Designing a nanobody against a RelE/ParE family toxin

The target is a bacterial type II toxin-antitoxin system toxin of the RelE/ParE family: MRVELSAYVEPDLDEIAAYIAADHPARAVSFIDEIAERFKRIGENPRLYQVRPDIRPDMRLAVHGKYLIMFWILVDSVSIERVVHGSRNLVDLAYPEGHTGNA

The starting nanobody, numbered sequentially along its chain: EVQLVESGGGLVQPGGSLRLSCAASGVTFRTYATGWFRQAPGKGREFVATHADRGGGVRTNYADSVKGRFTISRDNAGNSVYLQMNSLRAEDTAVYYCLFLVRLLSGGFILRLYWGQGTQVTVSS

Here is the predicted structure of the unmutated complex.
Amino acid sequence: MRVELSAYVEPDLDEIAAYIAADHPARAVSFIDEIAERFKRIGENPRLYQVRPDIRPDMRLAVHGKYLIMFWILVDSVSIERVVHGSRNLVDLAYPEGHTGNA
Amino acid sequence: EVQLVESGGGLVQPGGSLRLSCAASGVTFRTYATGWFRQAPGKGREFVATHADRGGGVRTNYADSVKGRFTISRDNAGNSVYLQMNSLRAEDTAVYYCLFLVRLLSGGFILRLYWGQGTQVTVSS
């Protein structure tokens, strides 16, 4: 399936890359490459990932190290919504800016 | 492309000082981290110092061999990094390379590491 990125993914990756780069600049590059590959694999078999309706209806999670990729399946595509550290409040992230129905 | 140009190297006596500079130019970018590595003849590149800005704070790290003698700094525009080298020793003789970890601001989310061409530092009487 085609993979689409929400407007929040780029800022999410920017925050993570800056955090990693403080101690490990080369690791920041490899991490971003790994995430891009993970997006591709999600698009290949998106239904292999657990649905988390406790966070948001039809929301799915993929685990990558300490980070979570939050996404759902649309009609023709997979929409990657967030990439965040697993300690974050996932419900707050699933409803950014309080825009209900923005999914 | 981003291009890095080092300067400030040269020949200096033991105990002397040099200040290296590295300027980045090219496409629009945001700098995540900068640093200095060095390479002595017949050896691999050795870490010297890094400077990273995590939005809320600045972090610097130094190799044990240079702590207290070398200081890394960066201008706020993020386009130049400096290495102040004091109390130089013969063992500091090497080619010094700057590096920049940047995000390119054209297209998608793209991180790149760039290395300078190197500047020679020779510590000899």
């Amino acid at each position: 399936m085609r993979v689409e990125l929400s407007a929040y993914v780029e800022p999410d990756l920017d925050e993570i890359a800056a955090y990693i780069a403080a101690d490990h600049p080369a690791r920041a590059v490899s991490f971003i490459d790994e995430i891009a590959e993970r997006f591709k694999r999600i698009g290949e078999n998106p239904r292999l990932y657990q649905v988390r309706p406790d966070i948001r209806p039809d929301m799915r999670l993929a685990v990558h190290g300490k980070y979570l990729i939050m996404f759902w399946i649309l009609v023709d595509s997979v929409s990657i919504e967030r990439v965040v550290h697993g300690s974050r409040n996932l419900v707050d992230l699933a409803y950014p800016e309080g825009h209900t129905g923005n999914a | 492309e981003v291009q890095l140009v080092e300067s400030g190297g040269g020949l200096v006596q033991p105990g002397g000082s040099l200040r290296l500079s590295c300027a980045a130019s090219g496409v629009t970018f945001r700098t995540y981290a900068t640093g200095w590595f060095r390479q002595a003849p017949g050896k691999g590149r050795e870490f010297v110092a890094t400077h990273a800005d995590r939005g809320g704070g600045v972090r610097t790290n130094y190799a044990d061999s240079v702590k207290g003698r070398f200081t890394i700094s960066r201008d706020n525009a993020g386009n130049s990094v400096y290495l102040q080298m004091n109390s130089l020793r013969a063992e500091d003789t090497a080619v010094y390379y700057c590096l920049f970890l940047v995000r390119l601001l054209s297209g998608g989310f793209i991180l790149r590491l760039y290395w300078g061409q190197g500047t020679q530092v020779t510590v000899s009487s």

Every structure and binding outcome described here is a computational prediction, not a measurement.

1. How does the R103Y/F109Y variant compare with the starting nanobody? Its predicted affinity falls short. In the binder's CDR3, R103 forms salt bridges with target E10 and D14, while F109 packs against target E10, L13, D14 and I32. The variant has no reliable pose. Losing a positive charge beside two acidic residues may be the cost, but neither mutation is tested alone.

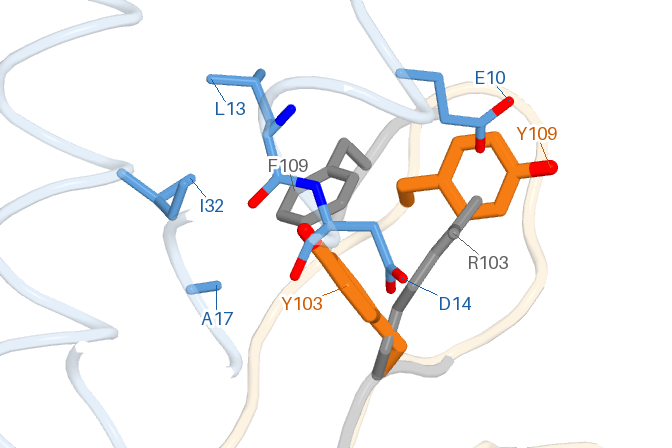
R103Y/F109Y overlaid on the parent pose near target E10, L13 and D14, with old side chains gray, new ones orange and target residues blue. Dashes in these pictures mark polar contacts in a single prediction; only those that persist from model to model count as bonds in the text.

2. Is L105P/L111P likely to hurt the interaction? No, predicted binding stays about the same. Both positions lie in CDR3, where L105 has no steady contact and L111 rests on target A28, V29 and I32. The variant cannot be placed with confidence, so the tie is weak evidence that proline fits. The parent sequence is unchanged.

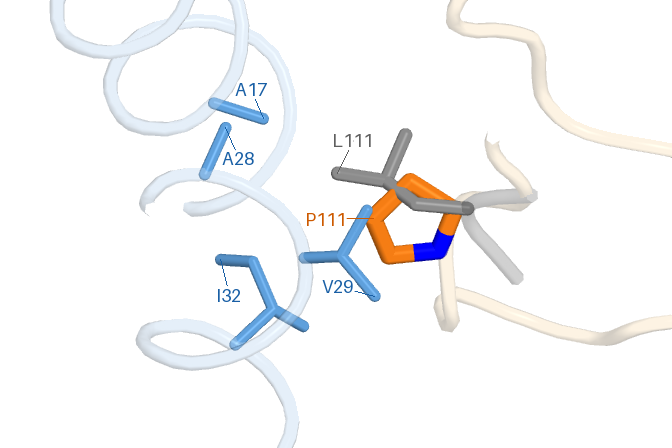
L111P beside target A28, V29 and I32.

3. Does Y32E/R54E disrupt association with the target? Yes, association is predicted to weaken. Y32 in CDR1 hydrogen-bonds to target D14 and packs on A17, while R54 in CDR2 lies against target Y19 and A22. No dependable pose emerges, but adding negative charge near an acidic helix plausibly causes repulsion.

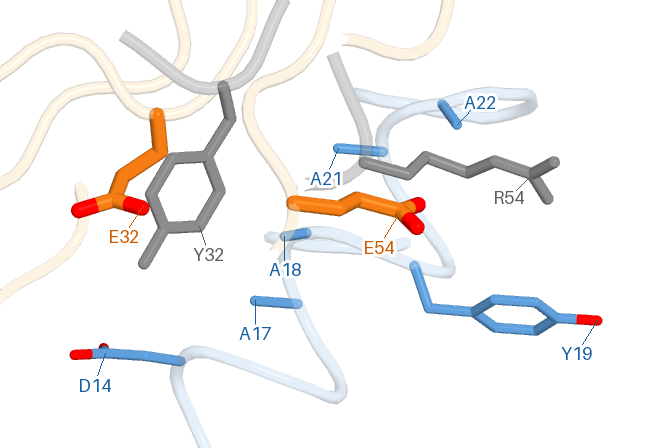
Y32E/R54E near target D14, A17, Y19 and A22.

4. How does Y32E/L101R compare with the parent sequence? It is predicted to bind less well. Glutamate again replaces the hydrogen-bond donor to target D14, and arginine replaces a CDR3 leucine that touches nonpolar target A21 and P25. Either could be a mismatch, and the pose is too uncertain to tell.

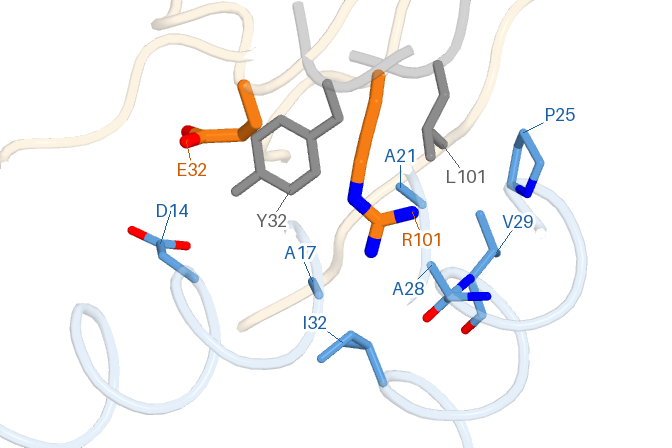
Y32E/L101R near target D14, A21 and P25.

5. Is A52I/R54I likely to harm binding? No, it is predicted to help. In CDR2, I52 keeps alanine's contact with target A22, while position 54 moves from target Y19 and A22 to D14 and A18. Branched nonpolar side chains may cover this alanine-rich surface better. Elsewhere, binder R112 gains a salt bridge with target D33 and binder L113 reaches target P25, though binder R59 loses its bridge to target D23. Both mutations enter the parent sequence.

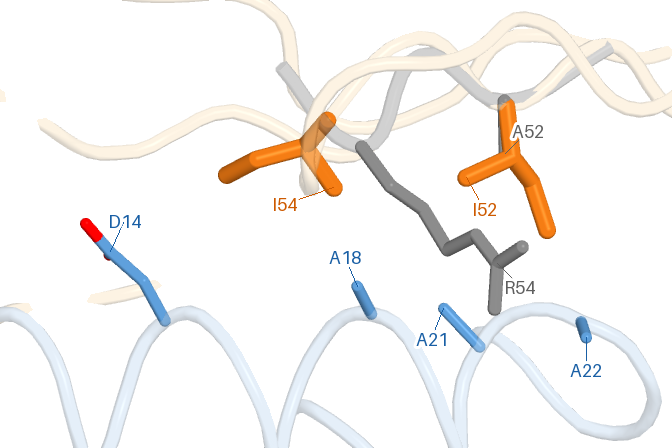
A52I/R54I near target D14, A18 and A22, with the old binder overlaid on the new pose.

6. Does Y32N/L113F disrupt association? Yes, severely, according to the prediction. Asparagine is probably too short to reproduce the contacts of Y32 with target D14 and A17. Phenylalanine may crowd target P25 and A26, where L113 of CDR3 sits. With no trustworthy pose, the two effects cannot be separated.

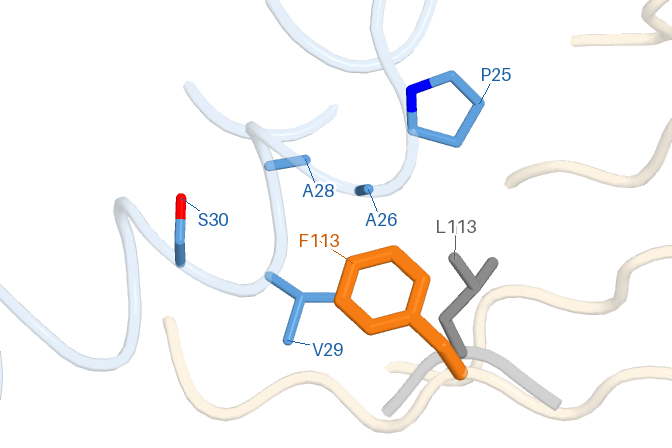
L113F overlaid on the parent pose near target P25 and A26.

7. How does R103N/F109W measure up to the parent sequence? Its predicted affinity is far lower, and its pose is unresolved. Asparagine cannot keep the salt bridge from R103 to target E10, and tryptophan may be too large for the space F109 fills by target L13 and I32.

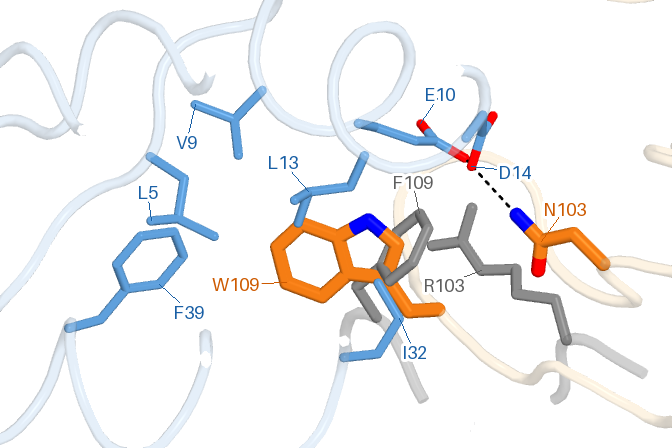
R103N/F109W near target E10, L13, D14 and I32.

8. Is L99R likely to hurt the interaction? No, the prediction improves. Leucine and arginine at this CDR3 position both only graze target P25, so the contacts do not explain the gain. Extra positive charge may suit the acidic target surface. L99R is carried forward.

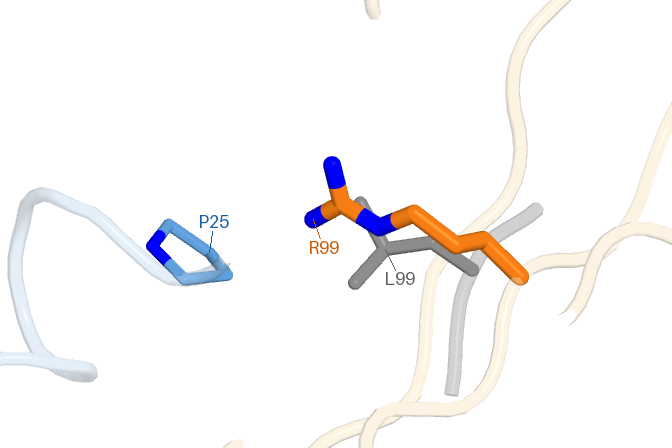
L99R beside target P25.

9. Does F109Y/L111P disrupt association? Yes, predicted binding drops sharply, with no reliable pose. The two original residues together cover target L13, A28, V29 and I32. Proline shortens the side chain and constrains the loop backbone, which could undo that packing, although the earlier variant containing L111P tied with its parent.

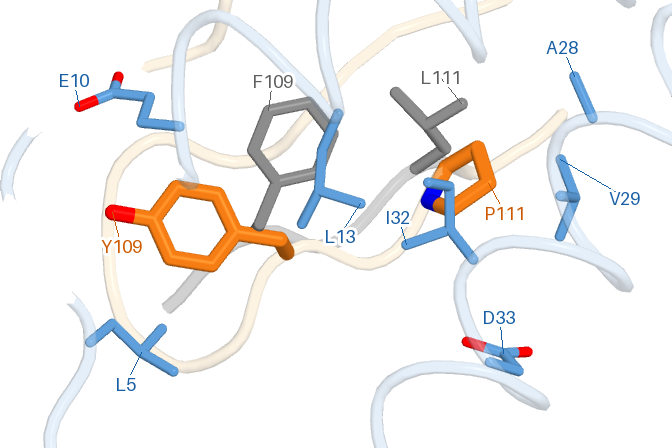
F109Y/L111P overlaid on the parent pose near target L13, A28, V29 and I32.

10. How does L111R compare with the parent sequence? It falls far short in predicted affinity and has no settled pose. This single mutation puts a charge where leucine meets target A28, V29 and I32. That nonpolar patch probably cannot compensate arginine for the water it would have to shed.

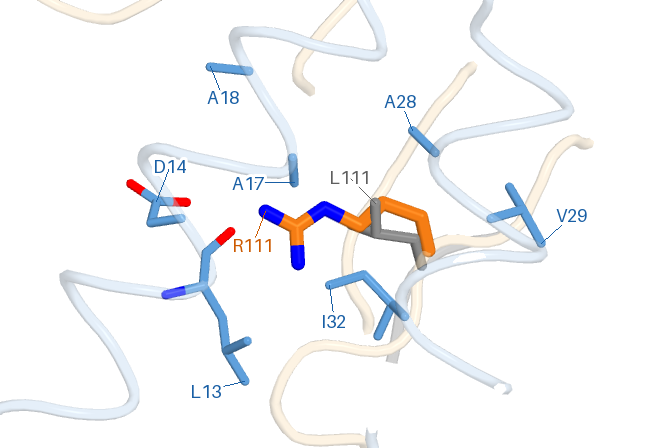
L111R overlaid on the parent pose near target A28, V29 and I32.

11. Is F109A likely to weaken the interaction? Yes, the predicted loss is large. The variant cannot be placed reliably, and a methyl group could hardly span target E10, L13, D14 and I32 as the ring does. Since nothing else changes, the ring appears to be a main anchor.

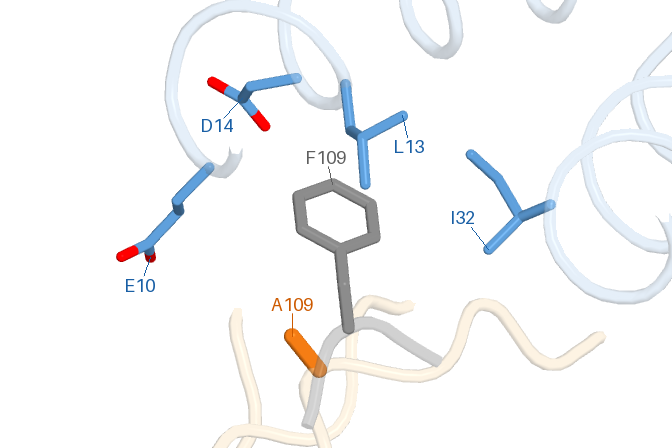
F109A overlaid on the parent pose near target E10, L13, D14 and I32.

12. Does R99I/L101Y disrupt association? Yes, it is predicted to do so badly. R99 skims target P25 and L101 packs against it, whereas the variant has no convincing pose. It gives up the helpful arginine and adds a bulky ring, and either may contribute.

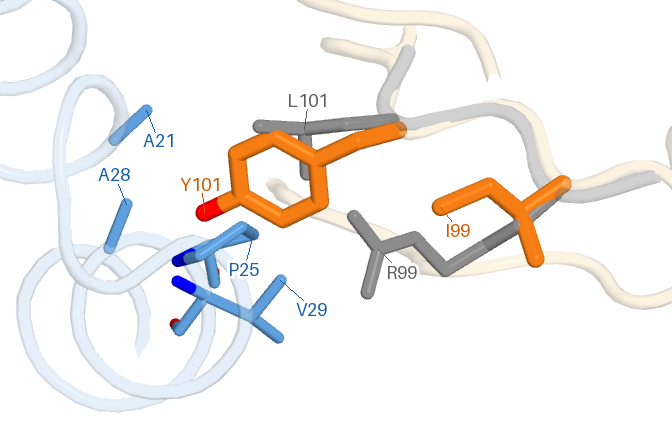
R99I/L101Y overlaid on the parent pose near target A21 and P25.

13. How does L101S/L113W fare against the parent sequence? Its computed binding is much poorer, and its placement is uncertain. Both leucines touch target P25, with L113 also reaching A26 and V29. Small, polar serine may leave a gap, while tryptophan may overfill its site.

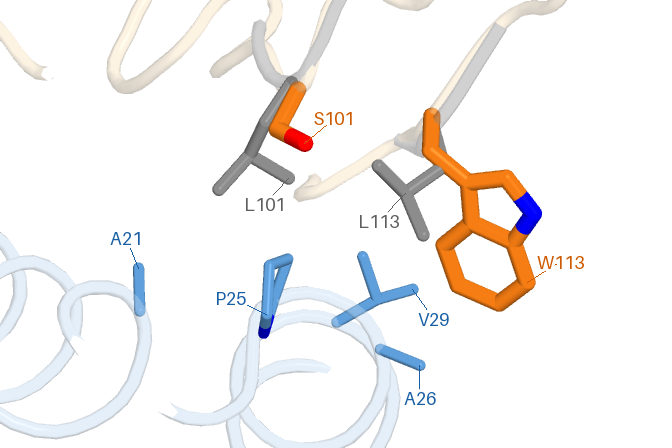
L101S/L113W overlaid on the parent pose near target P25, A26 and V29.

14. Is L101A/F109Y likely to hurt the interaction? Yes, predicted binding is far weaker. Y109 keeps the packing on target E10, L13 and I32 and adds hydrogen bonds to the side chain and backbone of target D14. However, A101 no longer holds target P25, and the pose shifts. New hydrogen bonds do not guarantee a better design.

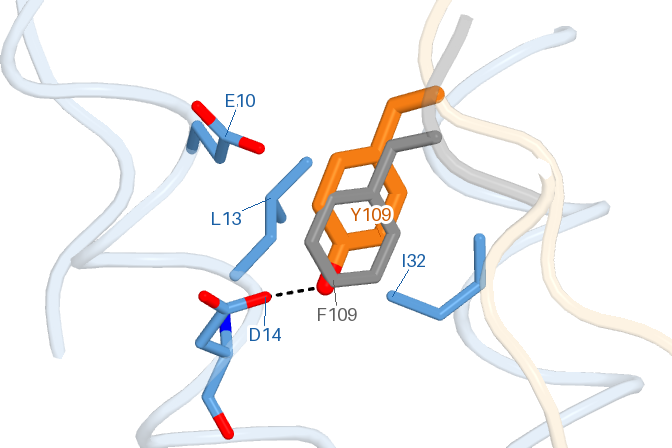
F109Y among target E10, L13, D14 and I32.

15. Does T50K/F109Y disrupt association? No, association is predicted to strengthen. In CDR2, T50 has no steady contact, but the longer K50 hydrogen-bonds to the backbone of target A22. Y109 retains all of phenylalanine's packing and adds the same hydrogen bonds to target D14. Binder R30 loses its salt bridge to target D14, and binder L101 loses contact with target P25. Tyrosine is evidently acceptable here, which suggests that its partner mutations contributed to the earlier losses. The pair shares the credit and joins the parent sequence.

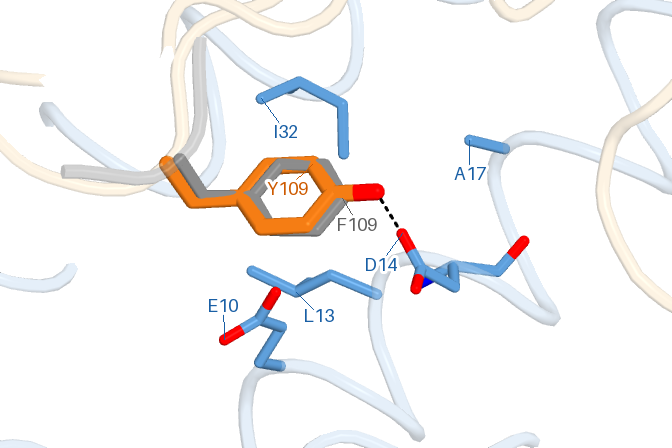
F109Y near target E10, L13, D14, A17 and I32.

16. How does G57S/L111I compare with the parent sequence? It comes out ahead in predicted affinity. CDR2 position 57 has no steady contact before or after, and I111 meets the same target A28, V29 and I32 as leucine. Binder R30 gains a salt bridge with target E10, while binder R103 stops packing against that glutamate. Isoleucine may fit the patch more snugly, but the contacts do not show which mutation helps. Both are kept.

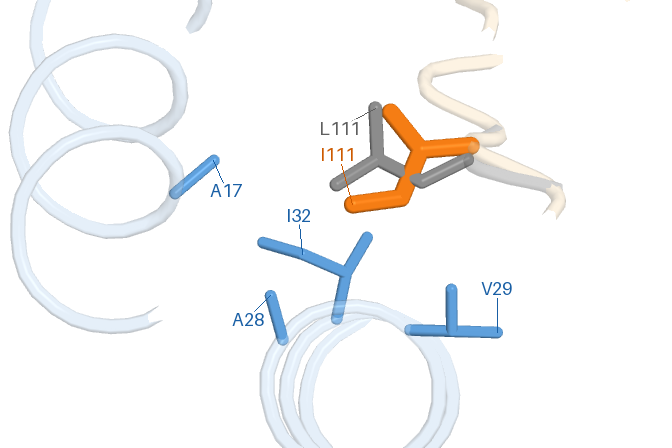
L111I against target A28, V29 and I32.

17. Is Y32K likely to hurt the interaction? Yes, predicted binding declines. Lysine replaces tyrosine's hydrogen bond to target D14 with a salt bridge, and binder R103 regains its packing on target E10. These contacts do not explain the decline. Perhaps the rigid ring positions its donor better than a flexible lysine can.

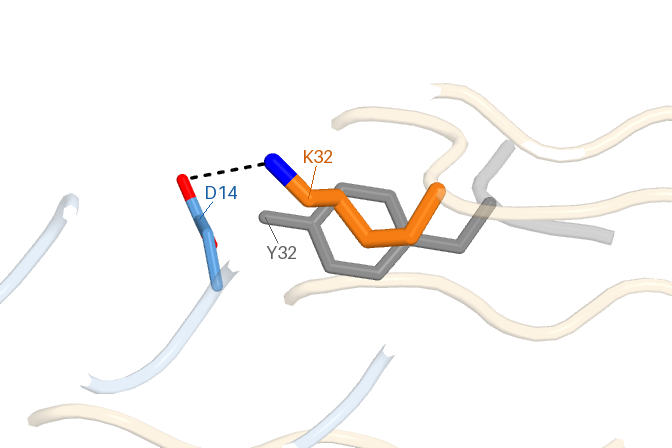
Y32K beside target D14.

18. Does I111W disrupt association? Yes, the predicted penalty is large. Tryptophan keeps target I32 but trades A28 and V29 for A17. Binder L101 regains target P25 and binder R103 bridges to target D14, but binder R30 loses target E10, and binder Y32 and I54 both lose target D14. The large ring seems to unsettle the surrounding interface.

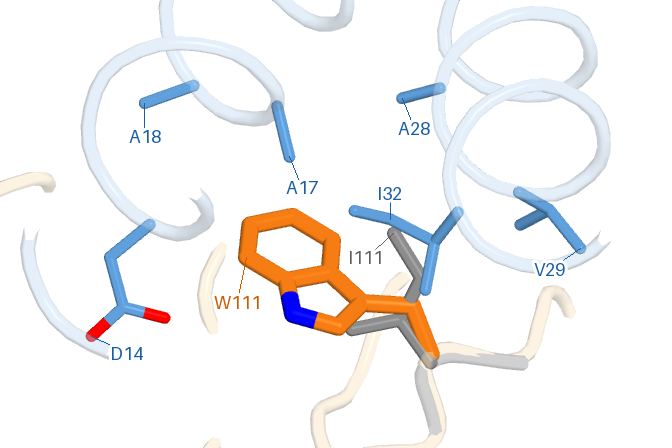
I111W near target A17, A28, V29 and I32.

The best design is variant 16, which carries T50K/A52I/R54I/G57S/L99R/F109Y/L111I. It has a confidently modelled interface and is predicted to bind far better than the starting nanobody.

Its sequence is: EVQLVESGGGLVQPGGSLRLSCAASGVTFRTYATGWFRQAPGKGREFVAKHIDIGGSVRTNYADSVKGRFTISRDNAGNSVYLQMNSLRAEDTAVYYCRFLVRLLSGGYIIRLYWGQGTQVTVSS

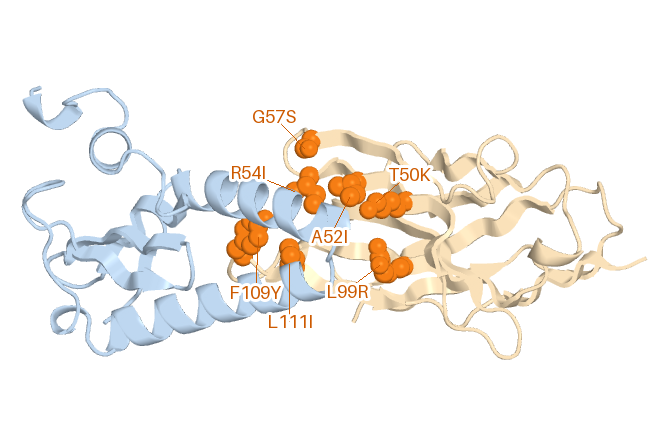
The final complex, with the target pale blue, the binder pale orange and the mutated side chains as orange spheres.

The predictions favor a binder that covers the nonpolar faces of the target's helices and pairs with the acidic residues around them. In CDR3, position 109 calls for phenylalanine or tyrosine against target L13 and I32, with tyrosine also bonding to D14. Position 111 suits isoleucine or leucine on target A28, V29 and I32. In CDR2, isoleucines at 52 and 54 cover target A22 and A18, and K50 reaches the backbone of A22. Around this core, binder R30 and R103 pair with target E10, binder R112 with target D33, and binder Y32 with target D14. Arginine is preferred at binder position 99, beside target P25.

The predictions argue against arginine or tryptophan at binder position 111, alanine at 109 and lysine at 32, each of which loses ground alone. On weaker evidence from paired mutations, they also discourage acidic residues at 32 and 54, and replacing R103, L101 or L113.